Mutating a nanobody against a Rhodoblastus MerR regulator

The target is a MerR family transcriptional regulator from Rhodoblastus, possibly just one domain of it: MQSRTFILQARIEAEELEQWCAEGWLLPCATESGREFSDIDLARAHFIRDLLALGVNREGVPIVLDLVDQIHGLRRMTRDLMEAVKALQEERDAK

The starting binder is a nanobody, numbered sequentially along its chain: EVQLVESGGGLVQPGGSLRLSCVGSGRFFRLATVGWYRQAPGQEPEFLARIALNGTAEYADSVKGRFTISRDLAKSTVYLQMDYLKPEDTAVYYCNAISYFELRVAWGQGTQVTVSS

Computed backbone of the complex, before any changes:
């Protein structure tokens, strides 16, 4: 979705959108028609709002985001490894 | 595996009240921000209310003072109390849950609210 729609759905101001992108808190895709935001970007924006509402300061927000992003990465690697183990077991059983 | 189920809709007279429920499950729902939206035929969806993780509520101006959002974590349920209903409130009401920790956005199927005499 484009920036204008994203601002409305994330319930943030245009100024906040620019600040959060500049800080690296939001990482939209650049396209020929401008920045594009996904449903994952929307979830991230709401999460940032929740962190600020809980009293996490400006220095803490990127730390929490990085930790959660690492959790997402580890979940992907675990899933990929489990699928690889299953495939090897199926090859062994087929022999 | 997580589904949102809305309930509590129905037919009510002008000035009446209804309480909508949005039931979710698991860590996704407990860690989600939950909102209520409505859509009348031929119109765009309208934001009504949202409850953040810290329990802070946000309301659209059109319903402020008449609608109240609340959360019961023990029952895994978010409520929308609707008071002083008007014919203009007639719509399908949806709840939505968003969690970045779980990388999920979920919507319910909707519940019909009809306000008429």
């Amino acid at each position: 979705m484009q920036s204008r729609t994203f601002i409305l759905q994330a319930r943030i101001e245009a100024e906040e959108l620019e600040q959060w992108c500049a800080e690296g808190w939001l990482l939209p895709c650049a396209t020929e028609s401008g920045r594009e935001f996904s449903d994952i970007d929307l979830a991230r924006a709401h999460f940032i709002r929740d962190l600020l509402a809980l009293g996490v300061n400006r220095e803490g927000v990127p730390i929490v985001l990085d930790l959660v992003d690492q959790i997402h990465g580890l979940r992907r690697m675990t899933r990929d490894l489990m699928e690889a183990v299953k495939a090897l077991q199926e090859e062994r059983d087929a022999k | 595996e997580v589904q949102l189920v809305e309930s509590g809709g129905g037919l009510v007279q002008p000035g009446g009240s209804l309480r909508l429920s949005c039931v979710g499950s698991g860590r996704f729902f407990r860690l989600a921000t939950v909102g209520w939206y409505r859509q009348a035929p031929g119109q765009e969806p309208e934001f009504l209310a949202r409850i953040a993780l810290n329990g802070t509520a946000e309301y659209a101006d059109s319903v402020k003072g008449r609608f109240t959002i609340s959360r019961d974590l023990a029952k895994s349920t978010v409520y929308l109390q609707m008071d002083y209903l008007k014919p203009e409130d007639t719509a399908v009401y949806y709840c939505n849950a968003i969690s970045y920790f779980e990388l999920r956005v979920a919507w319910g199927q909707g519940t019909q609210v009809t306000v008429s005499s």

All structures and binding effects here are computed, and only experiments could confirm them.

The binder's Ile98, in CDR3, packs against the target's Ala43 and His46. Would the starting design bind better or worse after I98P?

Prediction: Much worse. No reliable bound structure emerges. Proline restricts the backbone, which this version of the loop may not accommodate. The starting sequence remains the working design.

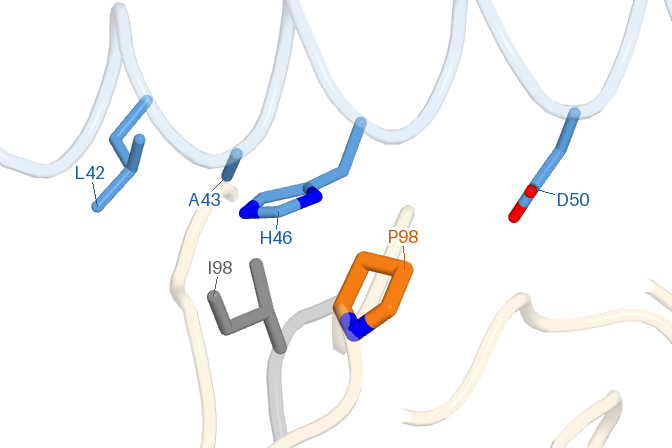
I98P near the target's Leu42, Ala43, His46 and Asp50, with the old side chain gray, the new one orange and target residues blue. These views use one predicted model apiece and draw its polar contacts as dashes; the discussion ignores those that don't recur across predictions.

Leu103, also in CDR3, rests on the target's Ile40 and His72. Is the binder expected to bind better with L103S?

Prediction: No, worse, and its position on the target becomes uncertain. Small, polar serine probably cannot replace leucine's hydrophobic packing. Leu103 stays.

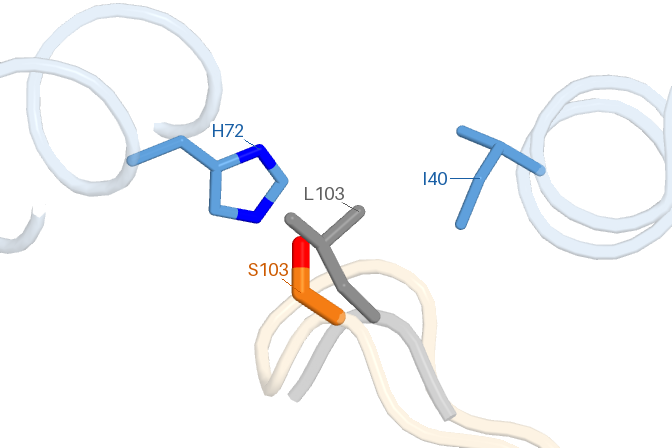
L103S beside the target's Ile40 and His72.

In CDR3, Phe101 packs against the target's Val68, Ile71 and Arg75, while its backbone hydrogen-bonds to His72 and Arg75. Would you keep the F101W mutant or drop it?

Prediction: Either way; binding hardly shifts. Tryptophan preserves those contacts except the packing on Arg75, so a larger aromatic ring seems tolerated. Elsewhere, the binder's Thr33 trades packing on the target's His46 for a hydrogen bond to Asp50, and the binder's Leu53 stops packing on Asp50. The working design is unchanged.

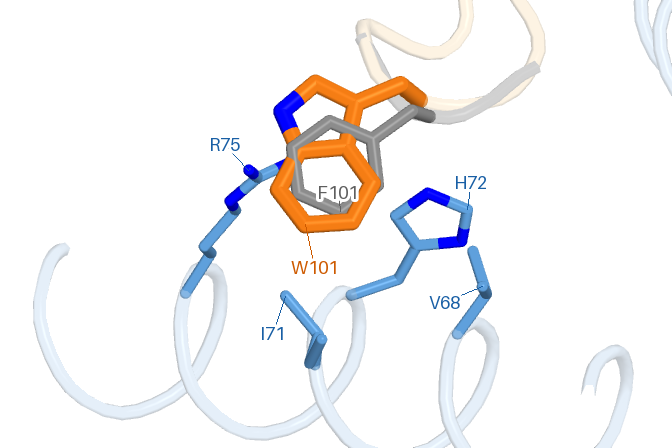
F101W with the target's Val68, Ile71, His72 and Arg75.

Thr33, in CDR1, leans on the target's His46. Judge the T33S mutant: does predicted binding drop?

Prediction: No, it holds about steady. Serine makes no lasting target contact, suggesting that threonine's extra methyl contributes little. The binder's Arg50 also no longer sits near the target's like-charged Arg49. The mutation is not carried forward.

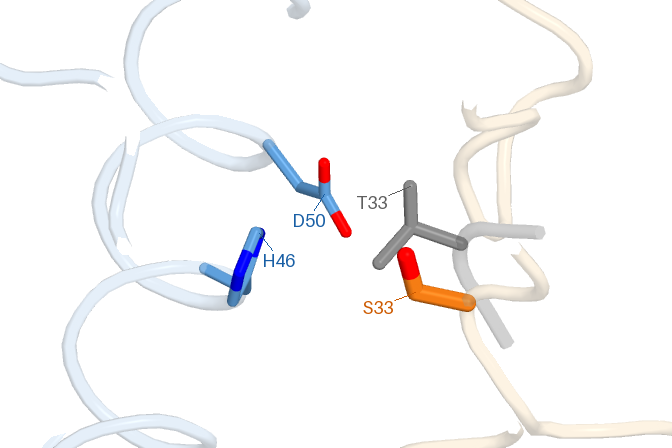
T33S near the target's His46 and Asp50.

Tyr100, in CDR3, nestles among the target's Ala43, Arg44, Phe47, Val68 and His72. It hydrogen-bonds to Arg44 and Asp69, and through its backbone to His72. Y100E: keep or toss, going by modelled binding?

Prediction: Toss; binding worsens sharply, with no dependable placement on the target. Glutamate removes the ring and likely puts a negative charge among hydrophobic side chains and near Asp69.

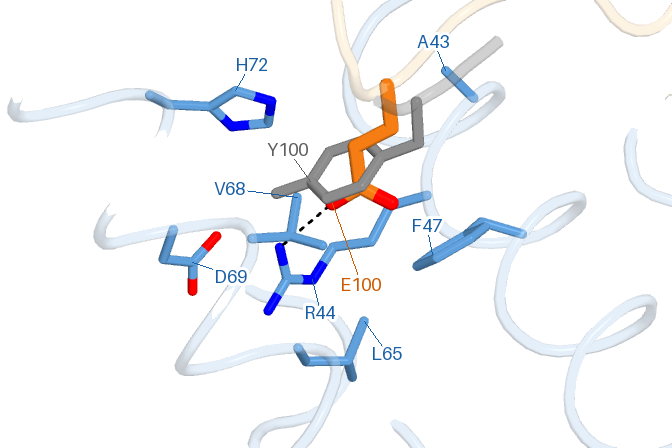
Y100E amid target residues including Arg44, Phe47, Val68, Asp69 and His72.

Ala52, in CDR2, only grazes the target's Asp50. Would you expect A52M to loosen the binder's hold?

Prediction: No, it tightens it. Methionine lies across the target's Arg49, Asp50 and Ala53, where its long, uncharged side chain plausibly covers surface that alanine leaves open. The binder's Leu53 gains a backbone hydrogen bond to Asp50, and the binder's Arg50 is no longer close to Arg49. This mutant becomes the working design.

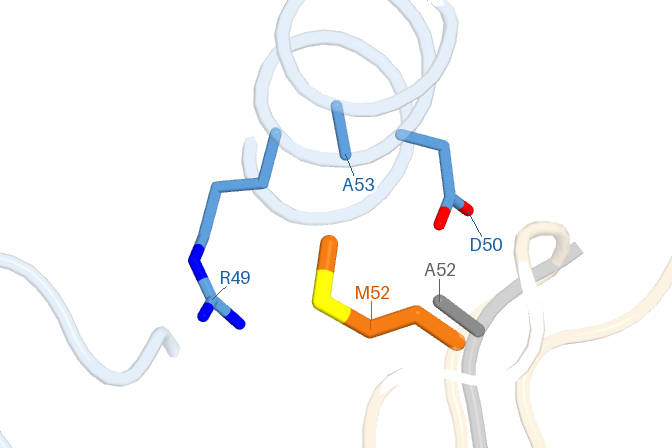
A52M beside the target's Arg49, Asp50 and Ala53.

The binder's Met52 now packs on the target's Arg49, Asp50 and Ala53. Would modelled binding be better or worse after M52D?

Prediction: Far worse, and the complex cannot be modelled with confidence. Aspartate might have paired with Arg49, but shorter reach and repulsion from Asp50 probably outweigh that. Met52 stays.

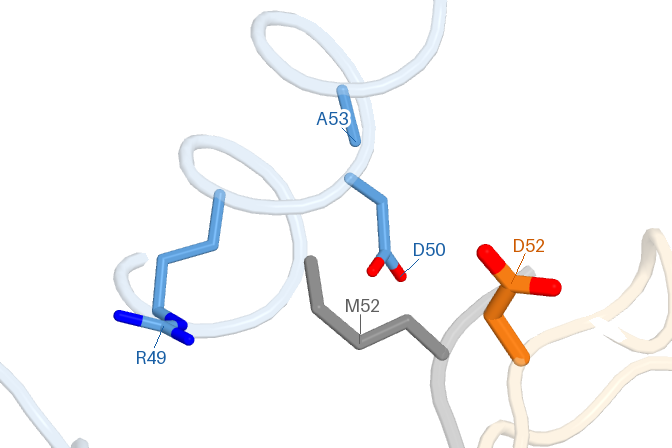
M52D beside the target's Arg49, Asp50 and Ala53.

In the working design with Met52, the binder's Ile98 packs on the target's Ala43. Is this binder expected to bind better with I98P?

Prediction: No, much worse. Again there is no trustworthy bound structure, so the CDR2 gain evidently does not offset proline's cost here. Ile98 is retained.

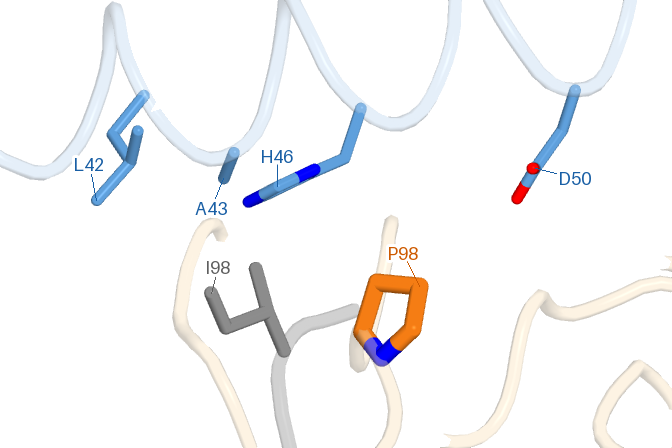
I98P near the target's Leu42, Ala43, His46 and Asp50.

The binder's Tyr100 still packs on the target's Ala43, Arg44, Phe47, Val68 and His72, with hydrogen bonds to Arg44, Asp69 and His72. Would you keep the Y100V mutant or drop it?

Prediction: Drop it; binding suffers badly, and no convincing arrangement is found. Valine is hydrophobic, but is probably too short to fill this pocket and has no polar tip for Arg44 or Asp69.

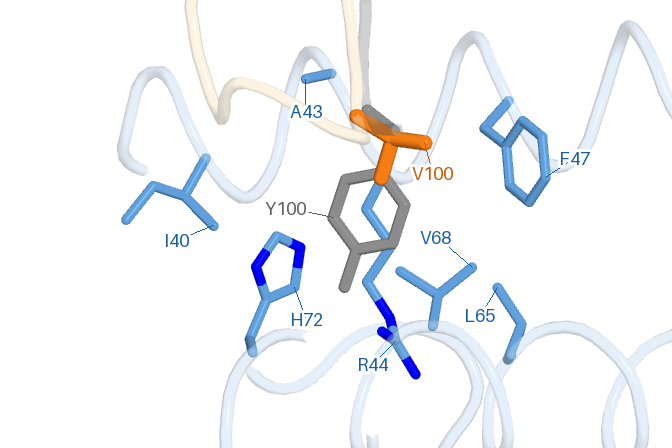
Y100V amid target residues including Ala43, Arg44, Phe47, Val68 and His72.

Arg104, in CDR3, has no consistent contact with the target. Judge the R104I mutant: does predicted binding drop?

Prediction: No, it climbs. Isoleucine has no steady contact either, but its binder neighbors gain packing, Leu103 on the target's Ile40 and Val105 on Asp39. The effect looks indirect, perhaps because a beta-branched residue steadies this stretch of the loop. R104I joins A52M in the working design.

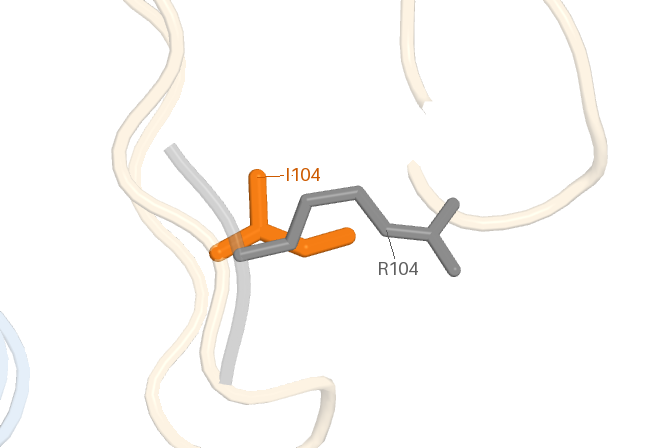
R104I, with no target residue near enough to be drawn.

With Ile104 in place, the binder's Ile98 contacts the target's Leu42, Ala43 and His46. I98P: keep or toss, going by modelled binding?

Prediction: Toss; binding worsens greatly. This time proline does settle on Ala43 and His46, though it misses Leu42. The binder's Thr33 leaves His46 and hydrogen-bonds to the target's Asp50. These modest shifts do not explain so large a loss.

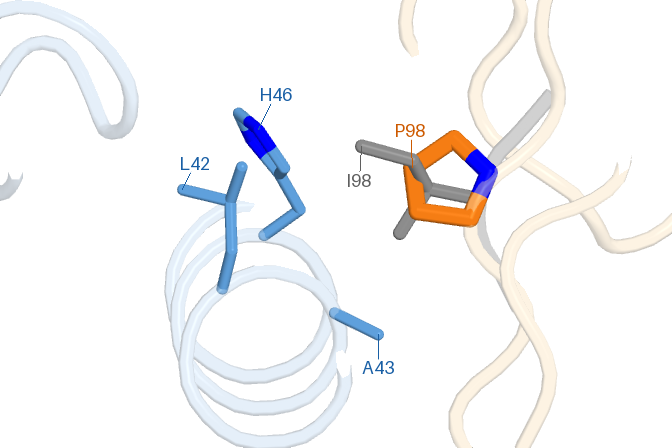
I98P with the target's Leu42, Ala43 and His46.

The binder's Thr33 packs on the target's His46, and its Ile98 on Leu42, Ala43 and His46. Its Phe101 packs on Val68, Ile71 and Arg75, with backbone hydrogen bonds to His72 and Arg75. Would you expect T33S/I98P/F101W to loosen the hold?

Prediction: No, it tightens it, and this mutant becomes the working design. Ser33 just brushes the target's His46 and Asp50, Pro98 sits on Ala43 and His46, and Trp101 packs on Phe47 and Val68 while keeping the backbone bonds. The binder's Leu53 picks up the target's Leu54 and its Val105 picks up Leu42, although its Arg50 is again near Arg49.

None of these mutations helps when tried singly, so none can take the credit. They may depend on one another, with the changes at 33 and 101 allowing a loop containing proline to fit.

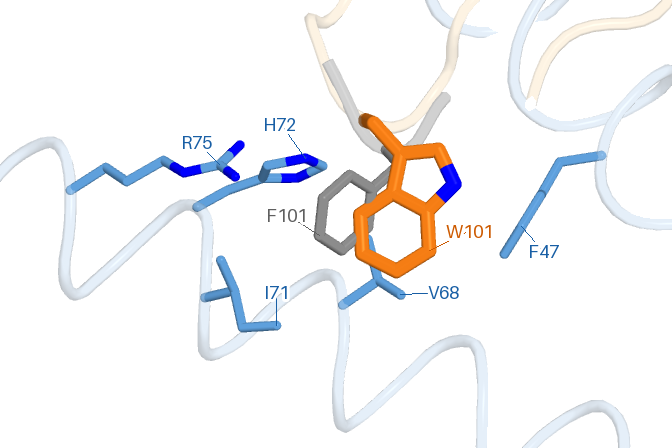
F101W with the target's Phe47, Val68, Ile71, His72 and Arg75.

The binder's Trp101 lies against the target's Phe47 and Val68 and hydrogen-bonds through its backbone to His72 and Arg75. Would modelled binding be better or worse after W101L?

Prediction: Worse. Leucine keeps the same partners but probably covers them less fully than an aromatic ring. The binder's Val105 also loses the target's Leu42, while Tyr100 gains Ile40 and the binder's Arg50 moves away from Arg49. Trp101 stays.

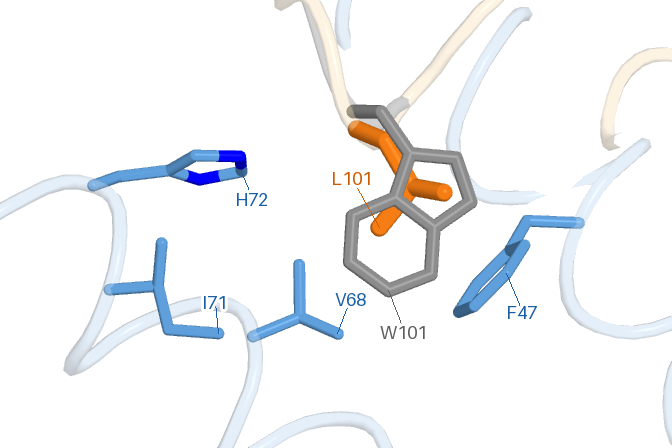
W101L with the target's Phe47, Val68, Ile71 and His72.

Phe28, in CDR1, skims the target's Arg75. In CDR3, Pro98 packs on the target's Ala43 and His46, and Ile104 lightly touches Ala43. Is the binder expected to bind better with F28L/P98A/I104L?

Prediction: No, far worse. Neither new leucine makes steady contact, and Ala98 reaches only Ala43. CDR2 loses packing too: Met52 on the target's Asp50, Leu53 on Leu54, and Asn54 on Ala53. The binder's Ser33 and Arg50 gain contacts with His46, and its Tyr100 with Ile40, apparently without compensating. The blame cannot be assigned to any single mutation, and all are discarded.

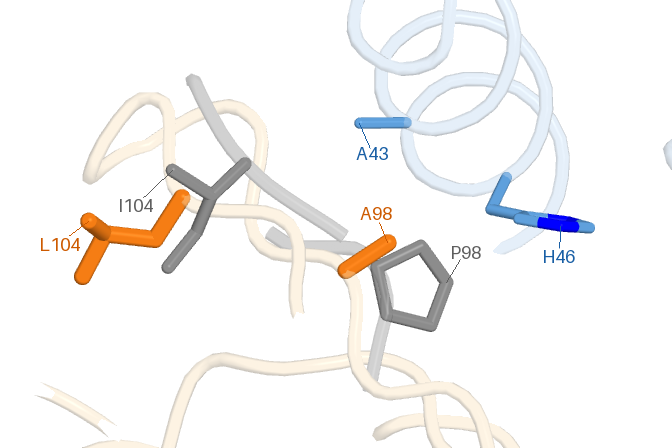
P98A and I104L near the target's Ala43 and His46.

The binder's Leu103 sits against the target's Ile40 and His72. Would you keep the L103I mutant or drop it?

Prediction: Drop it; binding suffers heavily. Isoleucine touches the same residues, so the contacts do not explain the loss. Branching closer to the backbone may spoil a snug fit.

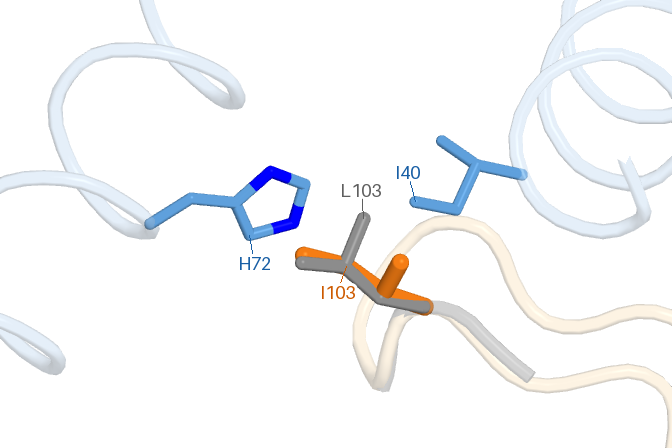
L103I beside the target's Ile40 and His72.

The binder's Tyr100 occupies the pocket lined by the target's Ala43, Arg44, Phe47, Val68 and His72, hydrogen-bonding to Arg44, Asp69 and His72. Judge the Y100H mutant: does predicted binding drop?

Prediction: Yes, it drops. Histidine retains most of these contacts but loses the packing on Ala43 and the hydrogen bond to Asp69. Its smaller ring seems only a partial substitute, so Tyr100 stays.

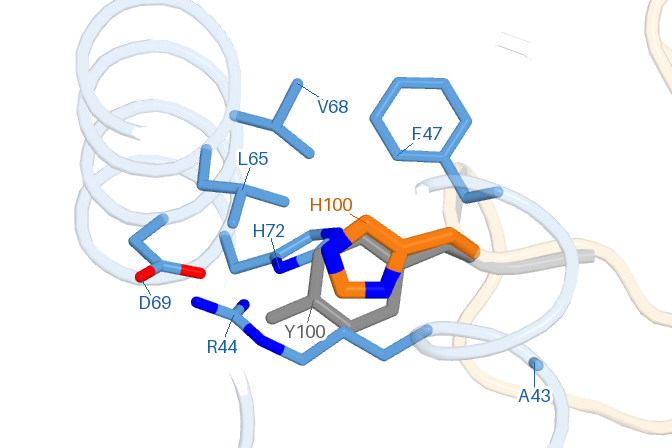
Y100H amid target residues including Arg44, Phe47, Val68, Asp69 and His72.

The binder's Leu103 continues to pack on the target's Ile40 and His72. L103F: keep or toss, going by modelled binding?

Prediction: Toss; binding worsens severely, leaving no credible bound structure. The ring may be too bulky. Together with serine and isoleucine, this suggests that the site needs leucine's shape as well as its hydrophobicity.

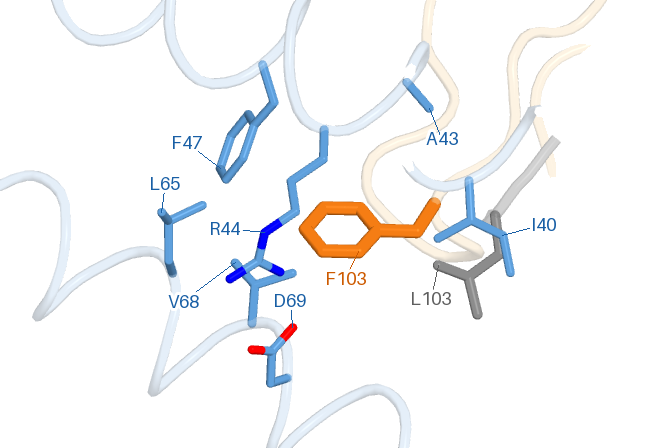
L103F with target residues including Ile40, Ala43, Arg44 and Phe47.

Leu53, in CDR2, packs on the target's Asp50 and Leu54 and makes a backbone hydrogen bond to Asp50. In CDR3, Trp101 packs on the target's Phe47 and Val68, with backbone bonds to His72 and Arg75, and Val105 packs on Asp39 and Leu42. Would you expect L53K/W101Q/V105D to loosen the hold?

Prediction: Yes, it loosens drastically, and the binder has no well-defined position. Polar or charged side chains replace hydrophobic ones throughout, and Asp105 could repel the target's Asp39, but the individual effects cannot be separated. The working design stands.

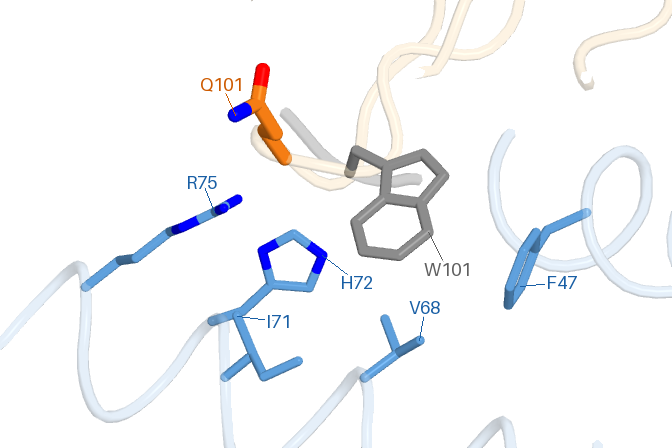
W101Q with the target's Phe47, Val68, Ile71, His72 and Arg75.

The best design overall carries T33S/A52M/I98P/F101W/R104I, has a confidently modelled interface and is predicted to bind far better than the start: EVQLVESGGGLVQPGGSLRLSCVGSGRFFRLASVGWYRQAPGQEPEFLARIMLNGTAEYADSVKGRFTISRDLAKSTVYLQMDYLKPEDTAVYYCNAPSYWELIVAWGQGTQVTVSS

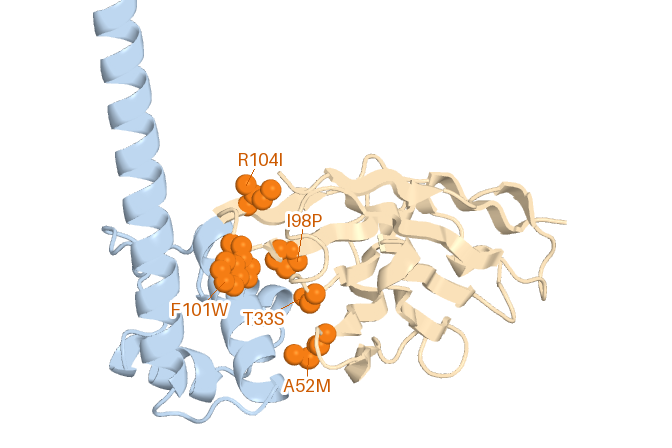
The whole final complex, with the target pale blue, the binder pale orange and the side chains that differ from the start as orange spheres.

The predictions favor a binder whose CDR3 fits closely against the target's helices. Position 100 does best with tyrosine, whose ring packs among the target's Ala43, Arg44, Phe47, Val68 and His72 and whose hydroxyl can reach Arg44 and Asp69. Position 101 prefers a large aromatic near the target's Val68, with its backbone bonded to His72 and Arg75. Position 103 wants leucine against the target's Ile40 and His72. Isoleucine at 104 seems to help indirectly, beside a Val105 that covers the target's Asp39 and Leu42.

In CDR2, the predictions favor long, uncharged methionine at 52 over the target's Arg49 and Asp50. The binder's Leu53 and Asn54 extend this patch to the target's Ala53 and Leu54, and its Glu58 forms salt bridges with Arg11 and Arg49, though none of these is tested alone.

The models argue against acidic residues at binder positions 52 and 100, smaller side chains at 100, leucine at 101, and even conservative swaps at 103. Proline at 98 is disfavored as a lone mutation and is favored only in company with Ser33 and Trp101.